The target is L-rhamnose mutarotase from Lentisphaera, an enzyme that interconverts the α and β forms of L-rhamnose. The binder is a 120-residue nanobody (VHH).

Target sequence, possibly one domain of the protein: MSEAIYGSTNPKESLDKDSVQRFGSMVELDLEKEAYYRELHANVWEGVQAKIHECNIRNYNIFVAPINGKKYLFSFFEYVGTDLEADMGKFPQDEETLRWWKETDPCQKRVEGTPDGEQWLGLERVFYQA

Starting nanobody: QVQLQESGGGLVQAGGSLRLSCAASGSDIDVFDMGWYRQAPGKQRELVAHSEPGYPNTYADSVKGRFTISRDNAKNTVYLQMNSLKPEDTAVYYCNALVSKLPPVLLSYWGQGTQVTVSS

Backbone model:
């Protein structure tokens, strides 16, 4: 078990000084479904984009990295709202989001260390500069 | 809002069977991780059975071979079939739904629970 090391460019508080929270995560990309995954994310459904924006998510990025014959997805987004749990709770109540997840879930494989019940592994931030 | 309602609890003699139901409303459970937990008086809540879409079901060691979790997505319902019941299975049984598609928040929804009492 490693312990976090906090300092001026890795603060302990989750809310940054600009009132934004920043999140990184990763998941394995199923190589057999890579082309479909890329097509989905090149043309994200309009209602899915609208829900993400409504829930105060900004600057949402997903990156692909090839590692040891596999591919991994790394995501980053900023949360600019004031009640994270309330905003995140809107997603499972949105019909288009539920249909979207049925398409994306099969393309993604949990990586070792992902807690039970979670799909993406949350990543520990070690450096932040505004 | 996502809501879960358990039913099917009651009093049963040791060796008997019960089937618990968990009806969900406000969302489709197709993409949710669903589970049954139980809590006996004075004890911590413990996982009994877990159903994760696309993966094998899992069970606590104390109930393996006796309990079965299953889903009926058309009815938006999860079941716990409990066979060969023992007095030690006496507890309040809770249905739980987990949604974690955006990793900083694990959304967890709980039912109110249903009492199971197994008499010897």
């Amino acid at each position: 078990m490693s312990e976090a090391i906090y300092g001026s460019t890795n603060p302990k508080e989750s809310l940054d000084k600009d009132s934004v929270q920043r999140f990184g995560s990763m998941v394995e990309l199923d190589l057999e479904k890579e082309a479909y995954y890329r097509e989905l994310h090149a043309n994200v459904w309009e209602g899915v984009q609208a829900k993400i924006h409504e829930c105060n998510i900004r600057n949402y990025n997903i990156f692909v990295a090839p590692i040891n014959g596999k591919k991994y997805l790394f995501s980053f987004f900023e949360y600019v709202g004031t009640d994270l749990e309330a905003d995140m709770g809107k997603f499972p109540q949105d019909e288009e989001t539920l249909r979207w997840w049925k398409e994306t879930d099969p393309c993604q494989k949990r990586v070792e260390g992902t807690p039970d019940g979670e799909q993406w592994l949350g990543l520990e931030r070690v450096f932040y500069q505004a | 809002q996502v809501q879960l309602q358990e039913s099917g609890g009651g009093l049963v003699q040791a060796g008997g069977s019960l089937r618990l139901s968990c009806a969900a409303s406000g969302s489709d459970i197709d993409v949710f991780d669903m589970g049954w937990y139980r809590q006996a008086p004075g004890k911590q809540r413990e996982l009994v059975a877990h159903s994760e879409p696309g993966y094998p079901n899992t069970y606590a060691d104390s109930v393996k071979g006796r309990f079965t979790i299953s889903r009926d997505n058309a009815k938006n319902t999860v079941y716990l079939q409990m066979n060969s019941l023992k007095p030690e299975d006496t507890a309040v049984y809770y249905c739980n739904a987990l949604v974690s598609k955006l990793p900083p928040v694990l959304l967890s929804y709980w039912g109110q629970g249903t009492q199971v009492t197994v008499s010897s």

The site on the target combines a helical stretch from Leu84 to Pro106, strand residues Phe23, Ser25 and Phe77, and loop residues around Arg110 and Gly117 to Trp120. Numbering is sequential along each chain, with no antibody scheme applied. All structures here are computed, as is every verdict on whether a mutation helps or hurts binding, and none is measured. Each design is made from the best one so far, called the working design, and compared with it.

The first design carries p.Ser27Leu in CDR1 and is predicted to impair binding. The binder's serine donates a hydrogen bond to the backbone of target Pro92. Leucine is larger and cannot make that bond, which may explain the decline, although the variant cannot be placed on the target with confidence. Ser27 stays.

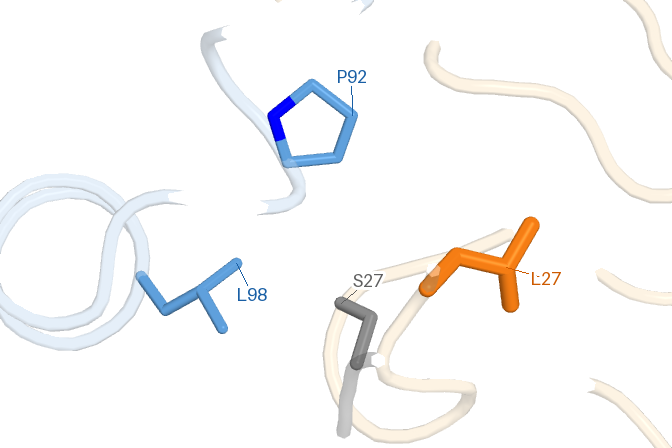
Close-up of p.Ser27Leu with target Pro92 and Leu98, showing the old side chain in gray, the new one in orange and target residues in blue. The close-ups each come from a single predicted structure, whose polar contacts are dashed; the text goes by what most predictions agree on, which may be fewer bonds.

With p.Glu52Ile in CDR2, the nanobody is less likely to bind, by the model. The glutamate forms a salt bridge with target Arg110, whereas isoleucine offers that positive charge only hydrocarbon. No reliable complex emerges, so the lost charge pair is an inferred cause. The mutation is dropped.

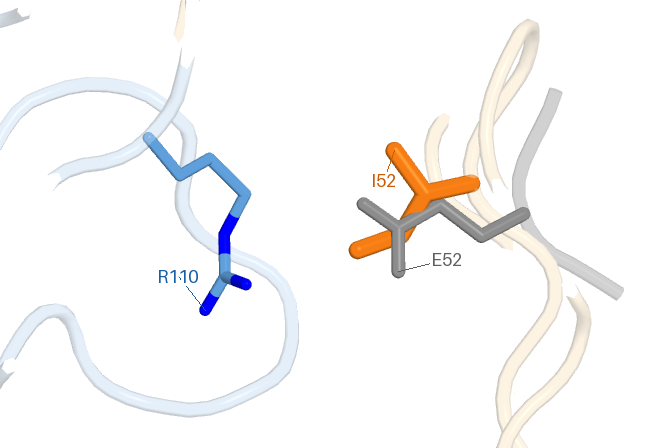
The p.Glu52Ile mutation, drawn with target Arg110.

In CDR3, p.Lys101His is computed to be favorable. The lysine rests against target Trp101 and forms a salt bridge with target Asp105. Histidine keeps both partners, now reaching the aspartate through a hydrogen bond, and its compact ring may suit the tryptophan better than a flexible chain does.

Nearby, binder Val99 gains contact with target Pro92, and binder Leu102 trades target Tyr60 for Trp101. Binder Asp33 and Leu107 lose their packing against target Gly117 and Gly89, respectively, so the benefit may reflect a wider resettling. This becomes the working design.

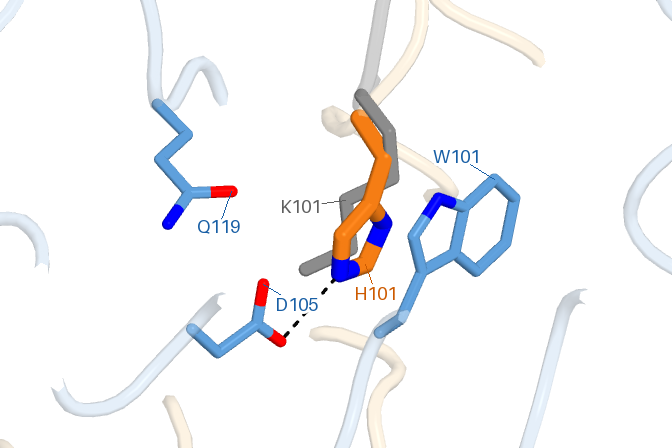
The p.Lys101His mutation with target Trp101, Asp105 and Gln119.

The CDR1 mutation p.Val31Ile underperforms in silico. Both side chains lie against target Trp101 and Lys102, so the extra carbon finds no new partner. Meanwhile the binder's neighboring Phe32 loses contact with target Pro92, which suggests that added bulk nudges the loop out of place. Valine is retained.

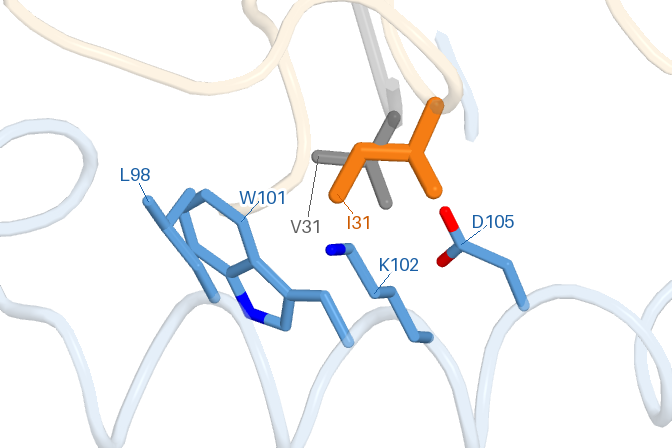
The p.Val31Ile mutation among target Leu98, Trp101, Lys102 and Asp105.

The modelled interaction gets much weaker with p.Tyr55Arg in CDR2. In the working design, the tyrosine hydrogen-bonds to the backbone of target Arg110. Arginine finds no lasting partner, and plausibly suffers from bringing positive charge toward target Lys109 and Arg110. Binder Asp33 regains its contact with target Gly117, but that does not compensate, and Tyr55 stays.

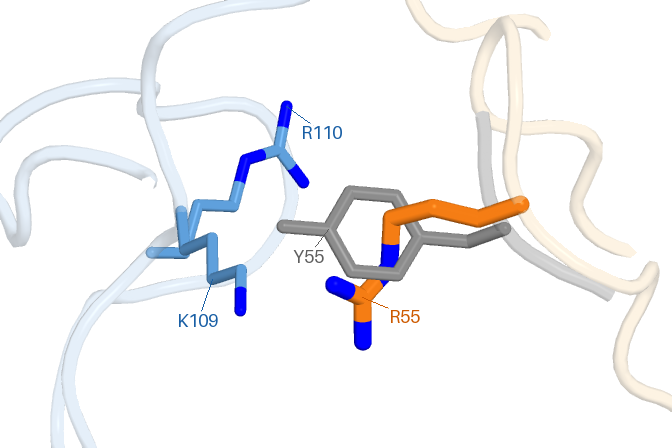
The p.Tyr55Arg mutation beside target Lys109 and Arg110.

Next, p.Leu98Asp in CDR3 is computed to be strongly unfavorable. The binder's leucine only grazes target Gly117, and the variant's placement is uncertain, so the contacts do not explain the size of the effect. Leucine may support the CDR3 loop itself, or the new carboxylate may be unwelcome near target Asp116. The working design is unchanged.

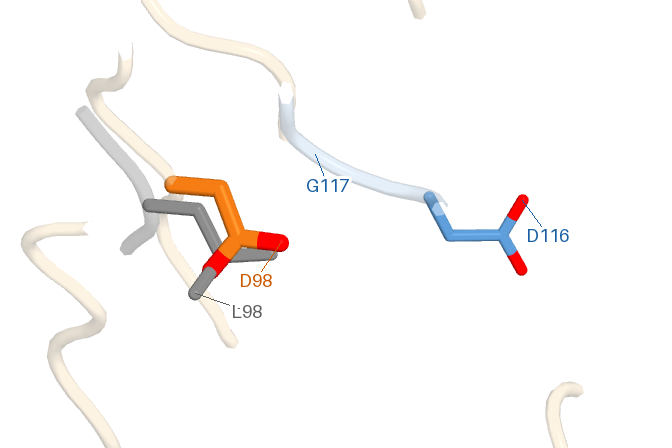
The p.Leu98Asp mutation with target Asp116 and Gly117.

A design with p.Ser100Leu, also in CDR3, is far less likely to bind, by the model. The serine sits against target Glu118, and the leucine variant yields no trustworthy binding geometry. A small polar residue probably fits close to this target loop, where a branched hydrophobic one would crowd it. Ser100 is kept.

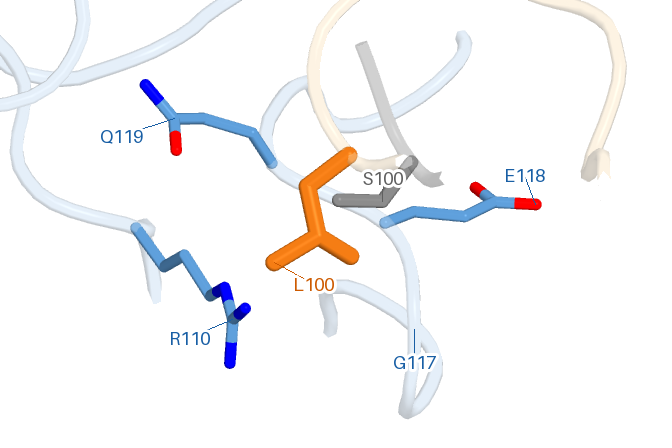
The p.Ser100Leu mutation with target Arg110, Gly117, Glu118 and Gln119.

Further along CDR3, p.Pro103His is predicted to impair binding severely. The proline nestles against target Ser25 and Trp120, and its ring also restricts the binder's backbone. Histidine gives up that constraint and adds a larger, polar ring. Either could matter, but the modelled complex is too uncertain to tell. Proline remains.

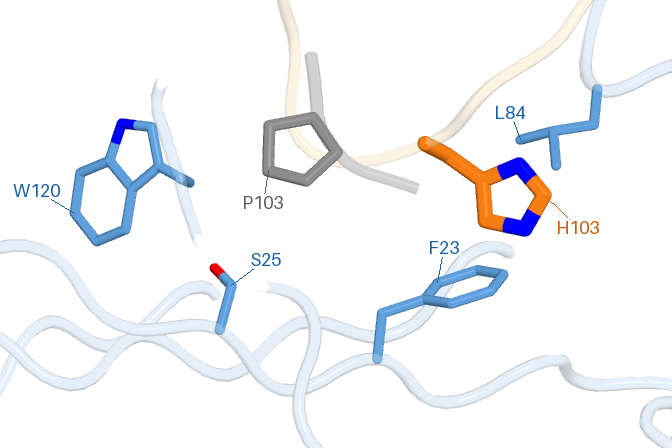
The p.Pro103His variant laid onto the earlier design's pose, with target Phe23, Ser25, Leu84 and Trp120.

With p.Gly54Arg in CDR2, the modelled interaction gets stronger. Glycine has no stable contact with the target. Arginine reaches across to lie against target Asp105 and Pro106 and hydrogen-bonds to the Asp105 backbone. Binder Ser100 and His101 also gain hydrogen bonds to target Gln119.

Backbone carbonyls near the end of a helix are natural partners for arginine, which may be why it suits this position. Unlike the arginine tried at binder position 55, it also displaces no existing contact. The working design now holds p.Gly54Arg/p.Lys101His.

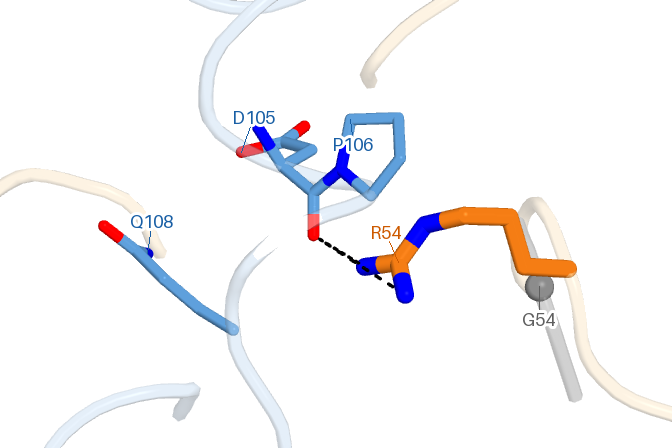
The p.Gly54Arg mutation with target Asp105, Pro106 and Gln108.

The design adding p.Asp33Asn in CDR1 outperforms the working design in silico. The aspartate forms a salt bridge with target Arg110 in the starting complex, but by this stage it merely brushes target Gly117. Asparagine hydrogen-bonds to the backbone of that glycine. The likely advantage is that an amide of nearly the same size can donate a hydrogen bond, which a carboxylate cannot. The mutation is carried forward, giving p.Asp33Asn/p.Gly54Arg/p.Lys101His.

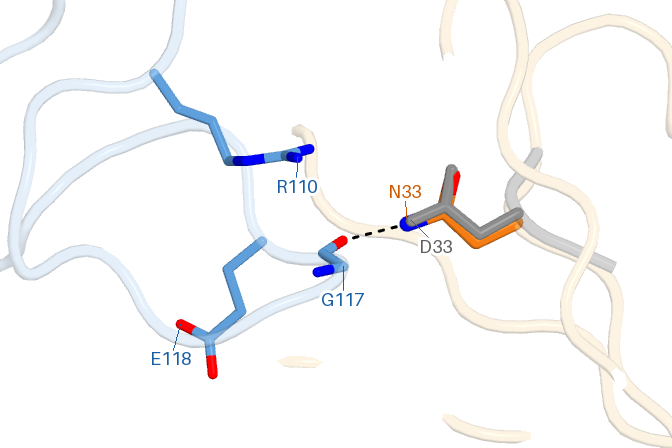
The p.Asp33Asn mutation with target Arg110, Gly117 and Glu118.

On this background, p.Ser27Phe in CDR1 is computed to be highly unfavorable. The hydrogen bond to the backbone of target Pro92 gives way to a glancing contact. Binder Asp30 and Val31 lose their packing on target Lys102 and Trp101, respectively, and binder His101 loses its bond to target Gln119.

New contacts, from binder Phe32 to target Trp101 and from binder Glu52 to the backbone of target Gly117, do not make up for this. The bulky ring seems to shift the interface well beyond its own position. Serine is retained.

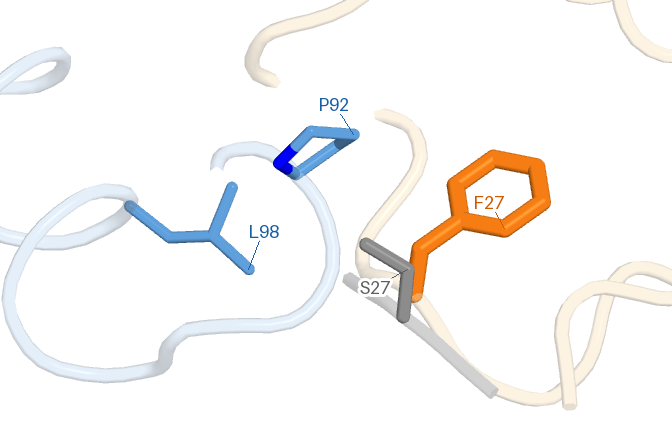
The p.Ser27Phe mutation beside target Pro92 and Leu98.

The nanobody with p.Pro103Ile in CDR3 is less likely to bind, by the model. Isoleucine touches target Ser25 and Trp120 just as proline does, so the contacts leave the difference unexplained. Together with the histidine result, this suggests that proline contributes through its shape or its hold on the loop, and it stays.

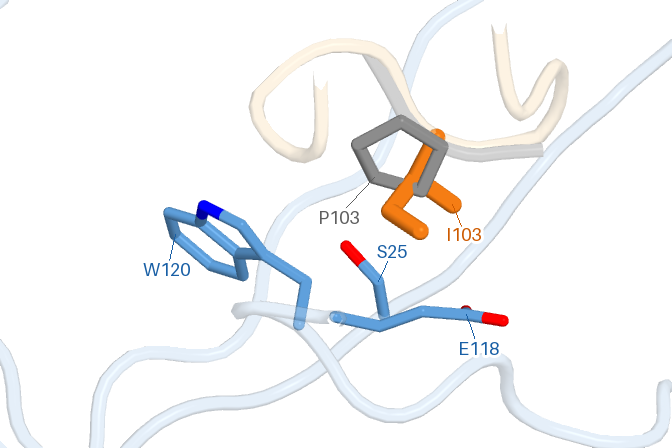
The p.Pro103Ile mutation with target Ser25, Glu118 and Trp120.

Back in CDR1, p.Ser27Asp is predicted to impair binding. Aspartate cannot donate serine's hydrogen bond to the backbone of target Pro92 and holds no steady contact, although binder Asp28 gains packing against target Lys102. Leucine, phenylalanine and aspartate differ widely, yet all lack the hydroxyl, which points to that group as the valuable feature. The mutation is not kept.

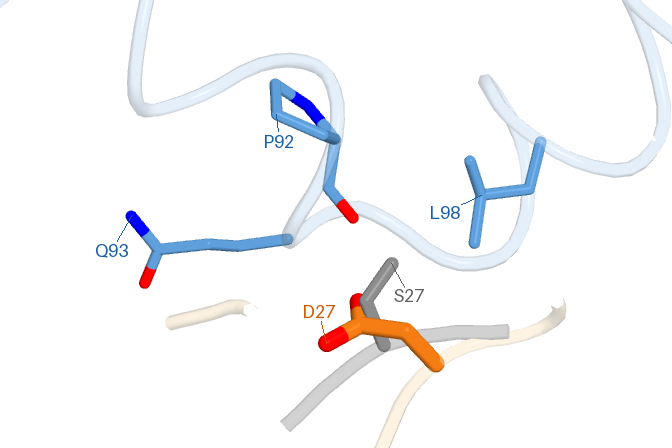
The p.Ser27Asp mutation with target Pro92, Gln93 and Leu98.

The CDR2 mutation p.Glu52Asn underperforms in silico. The shorter, neutral side chain loses the salt bridge to target Arg110 and finds no consistent replacement. A new hydrogen bond from binder His50 to target Asp116 does not offset this. Since a polar and a hydrophobic substitute both fall short, glutamate's charge and reach probably matter, and it is retained.

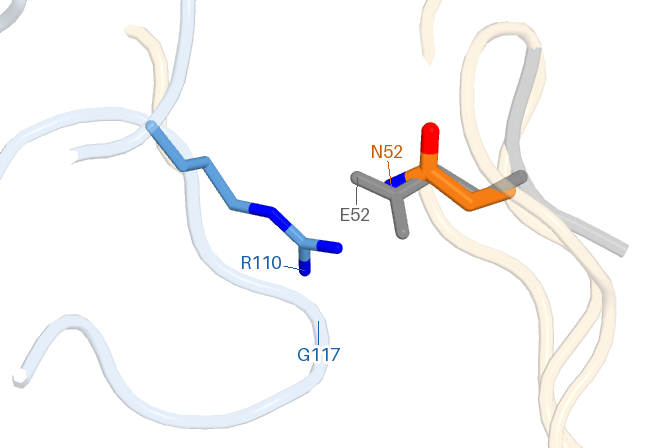
The p.Glu52Asn mutation with target Arg110 and Gly117.

With p.His101Tyr in CDR3, the modelled interaction gets far weaker. Histidine packs against target Trp101 and hydrogen-bonds to target Asp105 and Gln119. Tyrosine touches the same residues but makes neither bond, and binder Phe32 loses contact with target Leu98.

Binder Glu52 and Ser100 gain bonds to the backbone of target Gly117 and Gln119, respectively, and binder Pro104 gains contact with target Phe77, without rescuing the design. Lysine and histidine both give the target's Asp105 a polar partner, so aromatic packing alone appears insufficient. His101 stays.

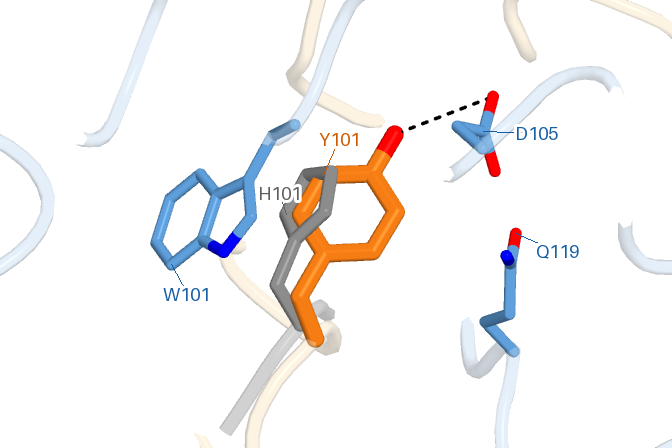
The p.His101Tyr mutation with target Trp101, Asp105 and Gln119.

The best design overall is p.Asp33Asn/p.Gly54Arg/p.Lys101His. It far outperforms the starting nanobody in silico, and its interface is predicted with confidence.

Final nanobody: QVQLQESGGGLVQAGGSLRLSCAASGSDIDVFNMGWYRQAPGKQRELVAHSEPRYPNTYADSVKGRFTISRDNAKNTVYLQMNSLKPEDTAVYYCNALVSHLPPVLLSYWGQGTQVTVSS

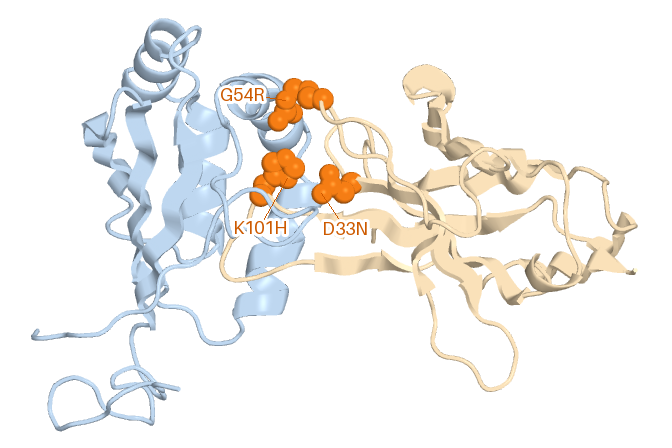
The whole final complex, with the target in pale blue, the binder in pale orange and the side chains that differ from the start as orange spheres.

For this target, the predictions favor a hydrophobic CDR3 tip flanked by well-placed polar groups. Binder Leu102, Pro103, Pro104 and Val105 cover the patch formed by target Phe23, Ser25, Leu84, Met88, Phe91, Trp101 and Trp120, though of these binder positions only 103 is tested, and it prefers proline. In CDR1, binder Val31 and Phe32 pack against the target's helical stretch, while binder Asp28 and Asp30 pair with target Lys102.

The favored polar contacts often go to the target's backbone: binder Ser27 to Pro92, Asn33 to Gly117 and Arg54 to Asp105. Binder position 101 does best with histidine, which packs on target Trp101 while bonding to target Asp105 and Gln119. Target Arg110 is best met by the binder's acidic Glu52 and aromatic Tyr55.

On the binder, the predictions argue against added bulk at 27, 31 and 100, negative charge at 27 and 98, positive charge at 55, loss of the acid at 52, and trading the hydrogen bonds at 101 for a larger ring.